# Mutating a nanobody against a Desulfobotulus helix-turn-helix protein

The target is a helix-turn-helix protein from Desulfobotulus: MNDINAILYEALIQNREDQALVPQVATMAGMAARTVYEYCADPRRTPDIRAIRAAFAVTQSPTIKMLLEPPGWRLVPVADLATPQTDSLSREIEDVVIHTGKLLQHLREGLKSRETATVVKTARLIGRLETEVMEVRRLFEDTIRQGGEWEMSSL

The starting nanobody, numbered sequentially along its chain: QVQLQESGGGLVQPGGSLRLSCAASGSITDILMAGWYRQTPGNQRELVATISGKGNPRYADSLKGRFTISRENAENTVYLQMNSLKPEDTAIYYCKYMDFINDYYPEEYWGQGTQVTVSS

Predicted starting complex, target first:
Amino acid sequence: MNDINAILYEALIQNREDQALVPQVATMAGMAARTVYEYCADPRRTPDIRAIRAAFAVTQSPTIKMLLEPPGWRLVPVADLATPQTDSLSREIEDVVIHTGKLLQHLREGLKSRETATVVKTARLIGRLETEVMEVRRLFEDTIRQGGEWEMSSL
Amino acid sequence: QVQLQESGGGLVQPGGSLRLSCAASGSITDILMAGWYRQTPGNQRELVATISGKGNPRYADSLKGRFTISRENAENTVYLQMNSLKPEDTAIYYCKYMDFINDYYPEEYWGQGTQVTVSS
């Protein structure tokens, strides 16, 4: 099966107006441009996951997206969180705990009352909780990337 | 200067066979890939088959084993053997080479095209 090589060829070489796509992918993936060209051209070459991920980041190709998505899962963009509301991991965890408690209370009320206003309020709390969890994940990922150290706050 | 000379097209009855040839002249020294594409009026060129610099072929799914691509390294020539031809194979067939001229970017070269017509 050589579908992965054809997908890369289509995204990076075929129907392109910009000759710089393969060099950009190669730079992002940390490999030689020739290696990426060979992934595109040779169905017997198994592309490295770094090249596939870089090709998606550069092109946003829907066919590469489908290749990267296991059955039952989707890749979604993460919002650009240039700065969280707090720089402290402990504060972000506290926000998650607070919003989780509010969510649980509203879920119990919504299940009992079945009122539209309560359901709408619950949905808004779910959205806020998702934002706070994404901020904690981002800080944690940044800490892992920097060698596993993070700020611990008593509050 | 690289020039591609296609040959072997023509008129053929359904079920017949043709062999297309594409000879490259000039400075082709480091082939990334070569291949055949086809085009019908009002449509974009579509892939038929490619062969990598290491000799590994790839085919469009719709051809289902009717076509075979091969390459003769000594002559810088790529061939497309087309069997069991159908009227829907009627198109202009173009050969293409991609070659590393300066070890940095491949250059893309296209032939002028050869007409294949499958009609009773």

All structures and changes in binding described here are computational predictions, not measurements.

## M33S+S52Y+M98V+P106W

In the starting nanobody, our first working design, M33 rests against target Y9 and A41, S52 against D42, M98 against I13 and P106 against Y37. M33S+S52Y+M98V+P106W versus the working design: predicted binding is far weaker. No reliable pose emerges, so the loss cannot be traced to one mutation.

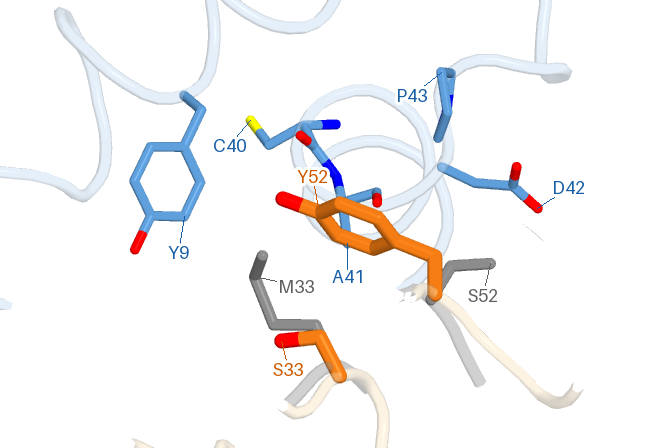
S52Y and M33S laid onto the earlier pose, with old side chains gray, new ones orange, and target residues, including Y9, A41 and D42, blue. The close-ups each come from a single predicted structure, whose polar contacts are dashed; only those that persist from model to model count as bonds in the text.

## M33Q

This variant changes only M33, the CDR1 methionine lying against target Y9 and A41. With M33Q, the binder is expected to bind less avidly. Glutamine keeps the A41 contact and hydrogen bonds to its backbone, but no longer reaches Y9. Elsewhere, binder S52 gains a hydrogen bond to target D42, while binder M98 leaves I13. In this setting, the new polar contacts probably do not repay the lost packing.

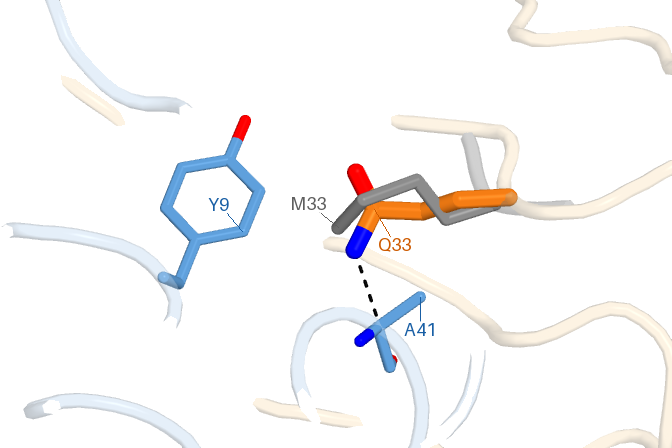
M33Q beside target Y9 and A41.

## S52M+K54R+R58T+P106L

In CDR2, S52 touches target D42, K54 sits near the like-charged R45, and R58 lies along N5 and A6 while hydrogen bonding to the C40 backbone. In CDR3, P106 meets target Y37. In the S52M+K54R+R58T+P106L variant, predicted recognition is much poorer than in the working design. The complex is too uncertain to show which change is responsible.

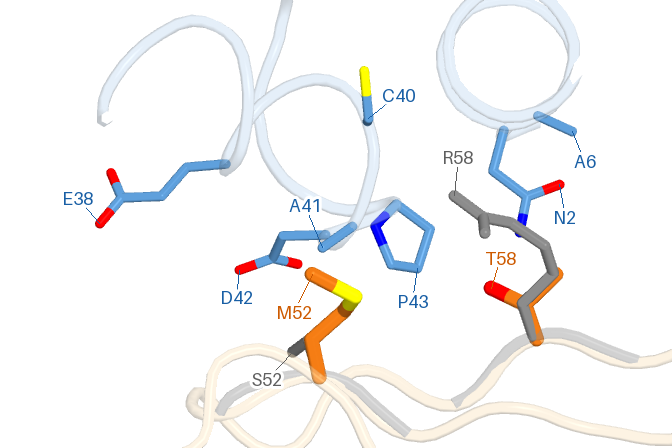
R58T and S52M laid onto the earlier pose, near target A6, C40 and D42.

## R58K

Lysine keeps the positive charge of binder R58, which touches target N5, A6 and the C40 backbone. With this mutation, the binder ends up binding worse in the prediction. K58 retains only the A6 contact, although binder Y104 picks up target P23. Charge alone seems insufficient, and arginine's longer reach and broad guanidinium group probably matter.

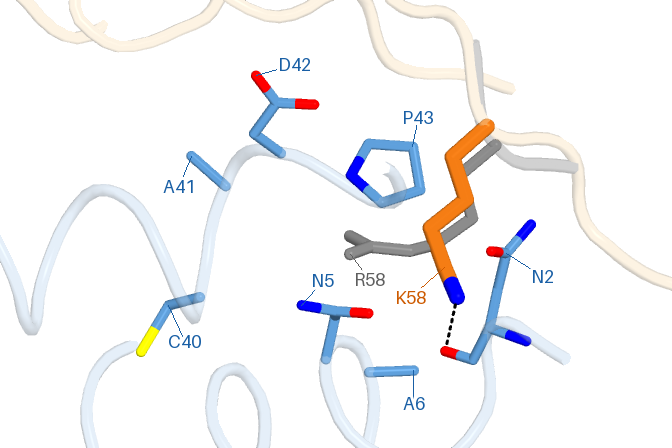
R58K with target N5, A6, C40 and their neighbours.

## F100R

F100 in CDR3 lays its ring against target R34 and Y37. After F100R, the binder is predicted to bind much more loosely. There is no dependable pose to inspect, but the mutation would remove an aromatic surface and put a positive charge beside target R34, either of which could be costly.

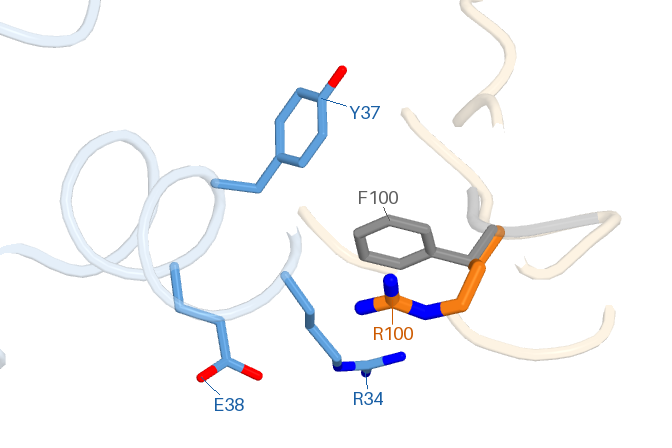
F100R laid onto the earlier pose, beside target R34, Y37 and E38.

## Y105R

Further along CDR3, Y105 contacts target Q19 and P23. Judged against the working design, Y105R confers essentially no change in predicted binding. Arginine still leans on Q19, and binder Y104 takes over at P23, which may explain the tolerance. The starting sequence remains the working design.

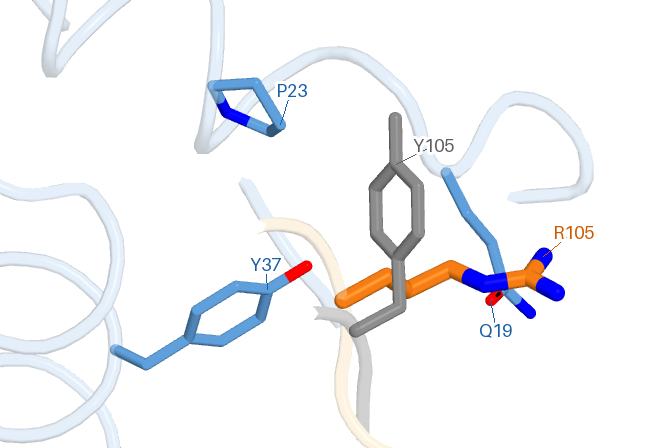
Y105R with target Q19, P23 and Y37.

## L32W

L32 in CDR1 nestles against Y37, E38 and A41 on a target helix. L32W versus the working design: far weaker computed binding. The nanobody no longer settles convincingly on the target. Tryptophan is also hydrophobic, but its rigid indole is probably too large for a spot that suits leucine.

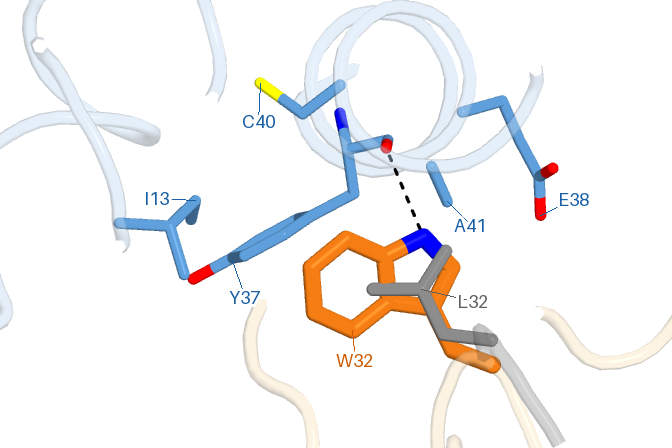
L32W among target I13, Y37, E38 and A41.

## S52N

The small CDR2 residue S52 sits against D42, in a target loop. With S52N, the model suggests the binder may well bind less avidly. Asparagine contacts target A41 instead and hydrogen bonds to its backbone. Binder K54 gains a salt bridge to D42, but binder N56 loses its packing there. The larger side chain seems to disturb the close fit around D42 more than the new bonds can offset.

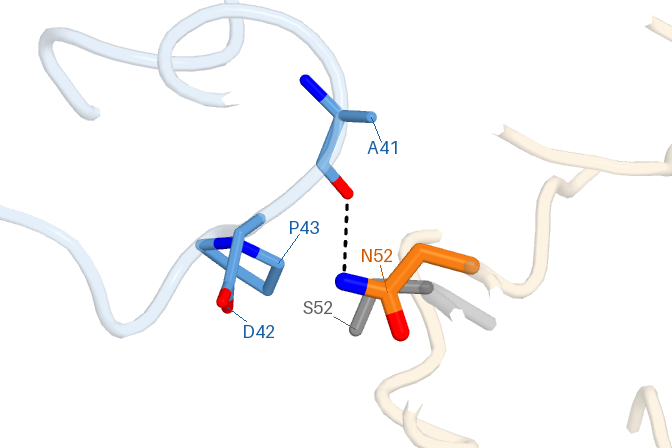
S52N beside target A41, D42 and P43.

## S52V

The same serine next to target D42 now becomes valine. In the S52V variant, modelled recognition is far poorer than in the working design, and no trustworthy pose is found. A branched, nonpolar side chain would plausibly crowd the aspartate while offering it no hydrogen bond.

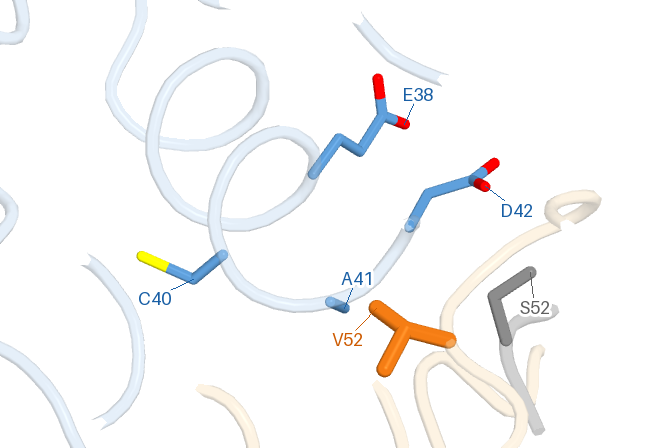
S52V laid onto the earlier pose, near target E38, A41 and D42.

## N56R

N56 in CDR2 hydrogen bonds to target D42 and fits against D42, P43 and R44. As for N56R, the binder ends up with much worse predicted binding. Its placement is unresolved. Arginine might seem a natural partner for D42, but it is probably too long to reproduce the amide's hydrogen bond, and it brings positive charge toward target R44.

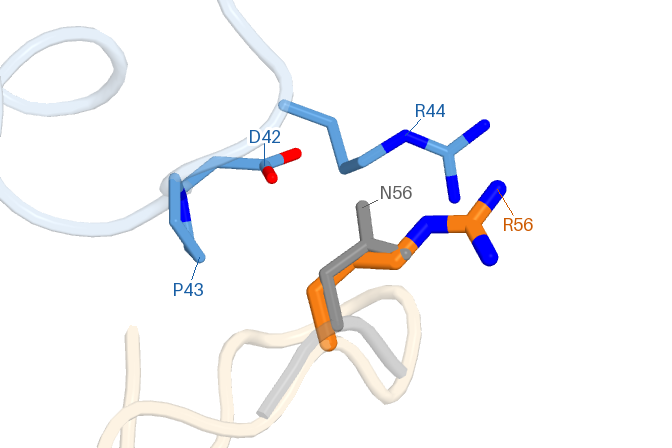
N56R against target D42, P43 and R44.

## M33Q+M98L+Y105R+P106T

Still in the starting design, binder M33 touches target Y9 and A41, M98 touches I13, Y105 touches Q19 and P23, and P106 touches Y37. After M33Q+M98L+Y105R+P106T, the binder is predicted to bind tighter, and this variant becomes the working design.

T106 keeps the contact with target Y37 and hydrogen bonds to R16 and Q19, with both backbone and side-chain bonds appearing. L98 covers target Y9 and I13, Q33 bonds to the A41 backbone, and R105 only grazes Q19 and Y37. Binder S52 gains a hydrogen bond to target D42, and D103 reaches A33. Binder L32 trades target E38 and A41 for R34, and the nanobody's own framework Y37 loses its bond to target Y9.

Threonine offers a hydroxyl and a backbone NH that proline lacks, which makes it an attractive explanation. L98 may also supply the Y9 packing that M33Q gave up on its own. Neither mutation is isolated, however, so the credit belongs to the combination.

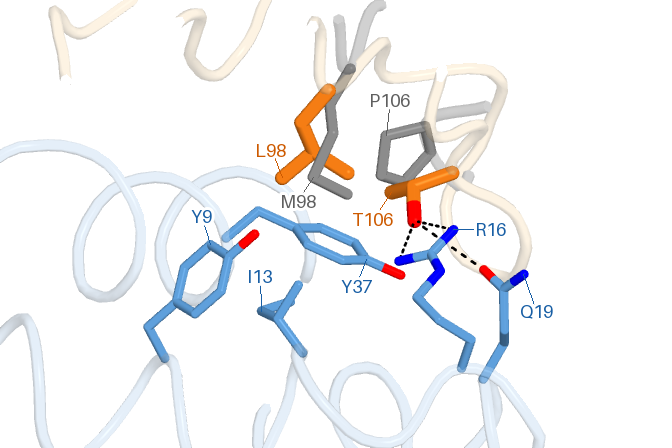
P106T and M98L with target Y9, I13, R16, Q19 and Y37.

## D99N

D99 lies in CDR3 and makes no lasting contact with the target. Judged against the new working design, D99N confers improved predicted binding, and it is carried forward. N99 makes no lasting contact either. Binder L32 returns from target R34 to E38 and A41, and Q33 settles against A41, while L98 leaves I13 and D103 leaves A33. These shifts do not clearly explain the gain; removing the charge may act indirectly, through loop shape or electrostatics.

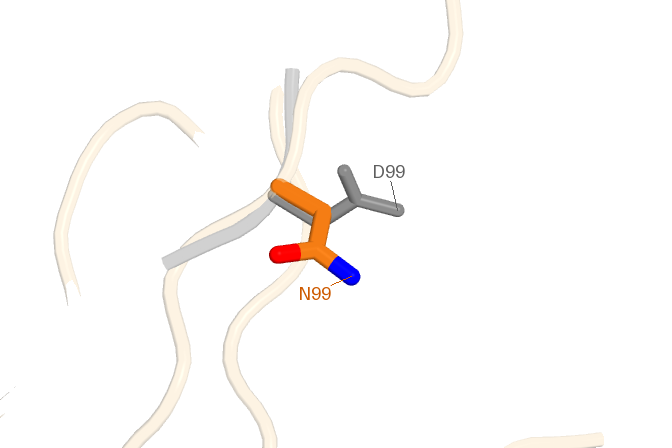
D99N, with no target residue close enough to be drawn.

## L32I+Y59D+N102A+T106D

Binder L32 rests on target Y37, E38 and A41, Y59 has no steady partner, and N102 just brushes R34. Binder T106 hydrogen bonds to target R16 and Q19 and touches Y37. L32I+Y59D+N102A+T106D versus the working design: much weaker in the prediction, with no well-defined complex. Positions 32 and 106 are the natural suspects given their contacts, but the effects cannot be separated.

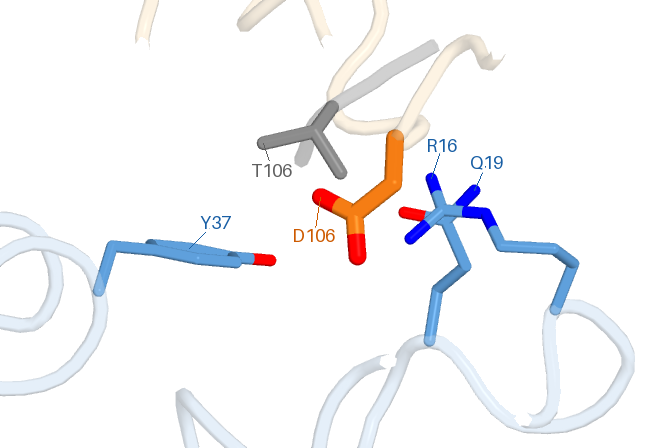
T106D laid onto the earlier pose, near target R16, Q19 and Y37.

## D30Y+R58M+Y104L+E108D

Binder D30 forms a salt bridge with target R34, and R58 now pairs with target D3 and touches P43. Binder Y104 makes a backbone hydrogen bond to target Y37, and E108 lies against R16. With D30Y+R58M+Y104L+E108D, the binder is expected to bind far less avidly. It cannot be placed with confidence. Removing the salt bridges is a plausible cause, though the CDR3 mutations may contribute.

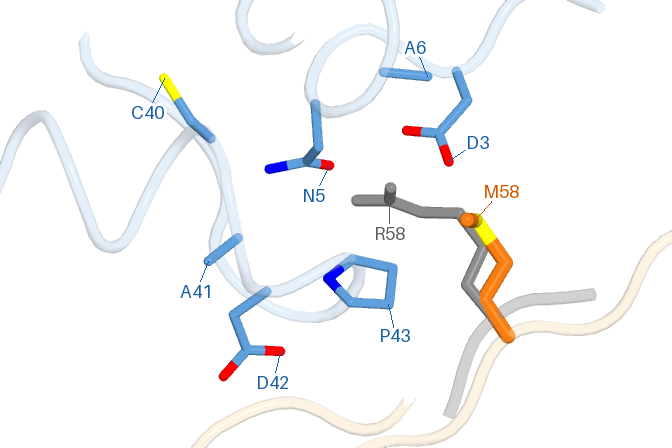
R58M with target D3, N5, A6 and P43.

## T106V

Valine has nearly the shape of binder T106, which bonds to target R16 and Q19 and rests on Y37, but has a methyl in place of the hydroxyl. In the T106V variant, predicted recognition is about equal to that of the working design, which keeps its threonine. V106 holds the Y37 contact and loses the hydrogen bonds. Those bonds therefore look dispensable, and a compact side chain against target Y37 may be what counts.

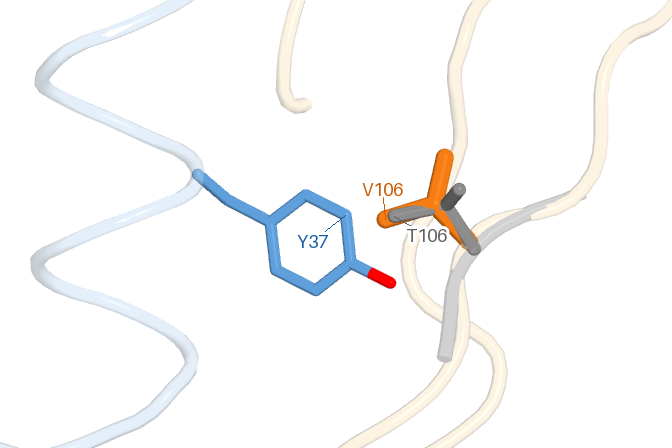
T106V beside target Y37, with the old binder laid onto the new pose.

## N56K+R58M+N102W+T106H

Binder N56 holds the target loop from D42 to R44, R58 engages D3 and P43, N102 skims R34, and T106 meets R16, Q19 and Y37. As for N56K+R58M+N102W+T106H, the binder ends up binding far worse in the model, with no credible pose. This agrees with the earlier sensitivity of positions 56 and 58, although the bulkier CDR3 residues could also be at fault.

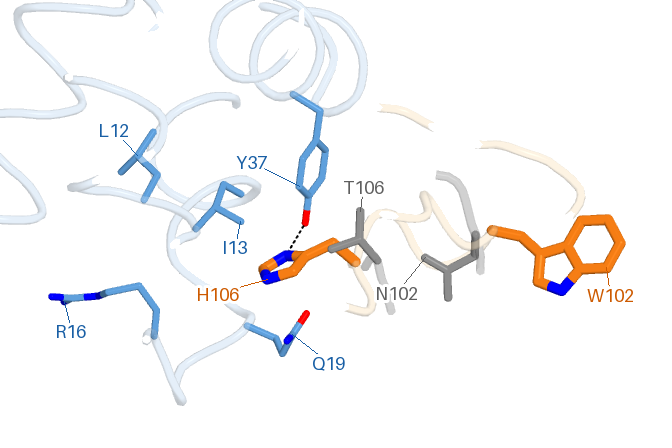
T106H and N102W with target I13, R16, Q19 and Y37.

## The design with M33Q+M98L+D99N+Y105R+P106T

The best design overall carries M33Q+M98L+D99N+Y105R+P106T. It has a confidently modelled interface and is predicted to bind far better than the starting nanobody.

Its sequence: QVQLQESGGGLVQPGGSLRLSCAASGSITDILQAGWYRQTPGNQRELVATISGKGNPRYADSLKGRFTISRENAENTVYLQMNSLKPEDTAIYYCKYLNFINDYRTEEYWGQGTQVTVSS

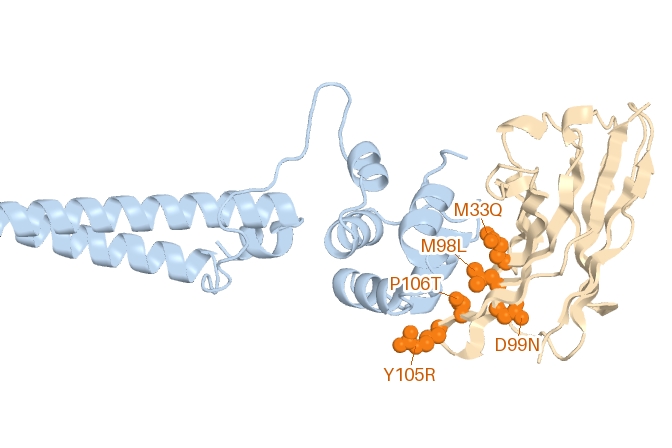
The whole final complex, with the target pale blue, the binder pale orange, and side chains that differ from the start as orange spheres.

## What this target wants from a binder

Along the target helix bearing R34, Y37, E38 and A41, the predictions favor fitted hydrophobic side chains: leucine at binder position 32 and phenylalanine at 100. The acidic binder residues D30 and D103 pair with target R34. Around target D42 and P43, they favor the original CDR2, with a small serine at 52, a short amide at 56, and an arginine at 58 that also reaches target D3.

Binder L98 and K96 meet target Y9, and Q33 meets A41, although Q33 is favored only as part of the combination. Position 106 takes a compact threonine or valine against target Y37. Position 105 tolerates tyrosine or arginine, and neutral asparagine is preferred to aspartate at 99 despite having no steady contact.

The predictions argue against extra bulk at binder positions 32 and 52, arginine at 56 or 100 beside the target's own arginines, and even lysine at 58. They also discourage trading a close fit for extra hydrogen bonds, which by themselves are a poor guide to predicted binding at this site.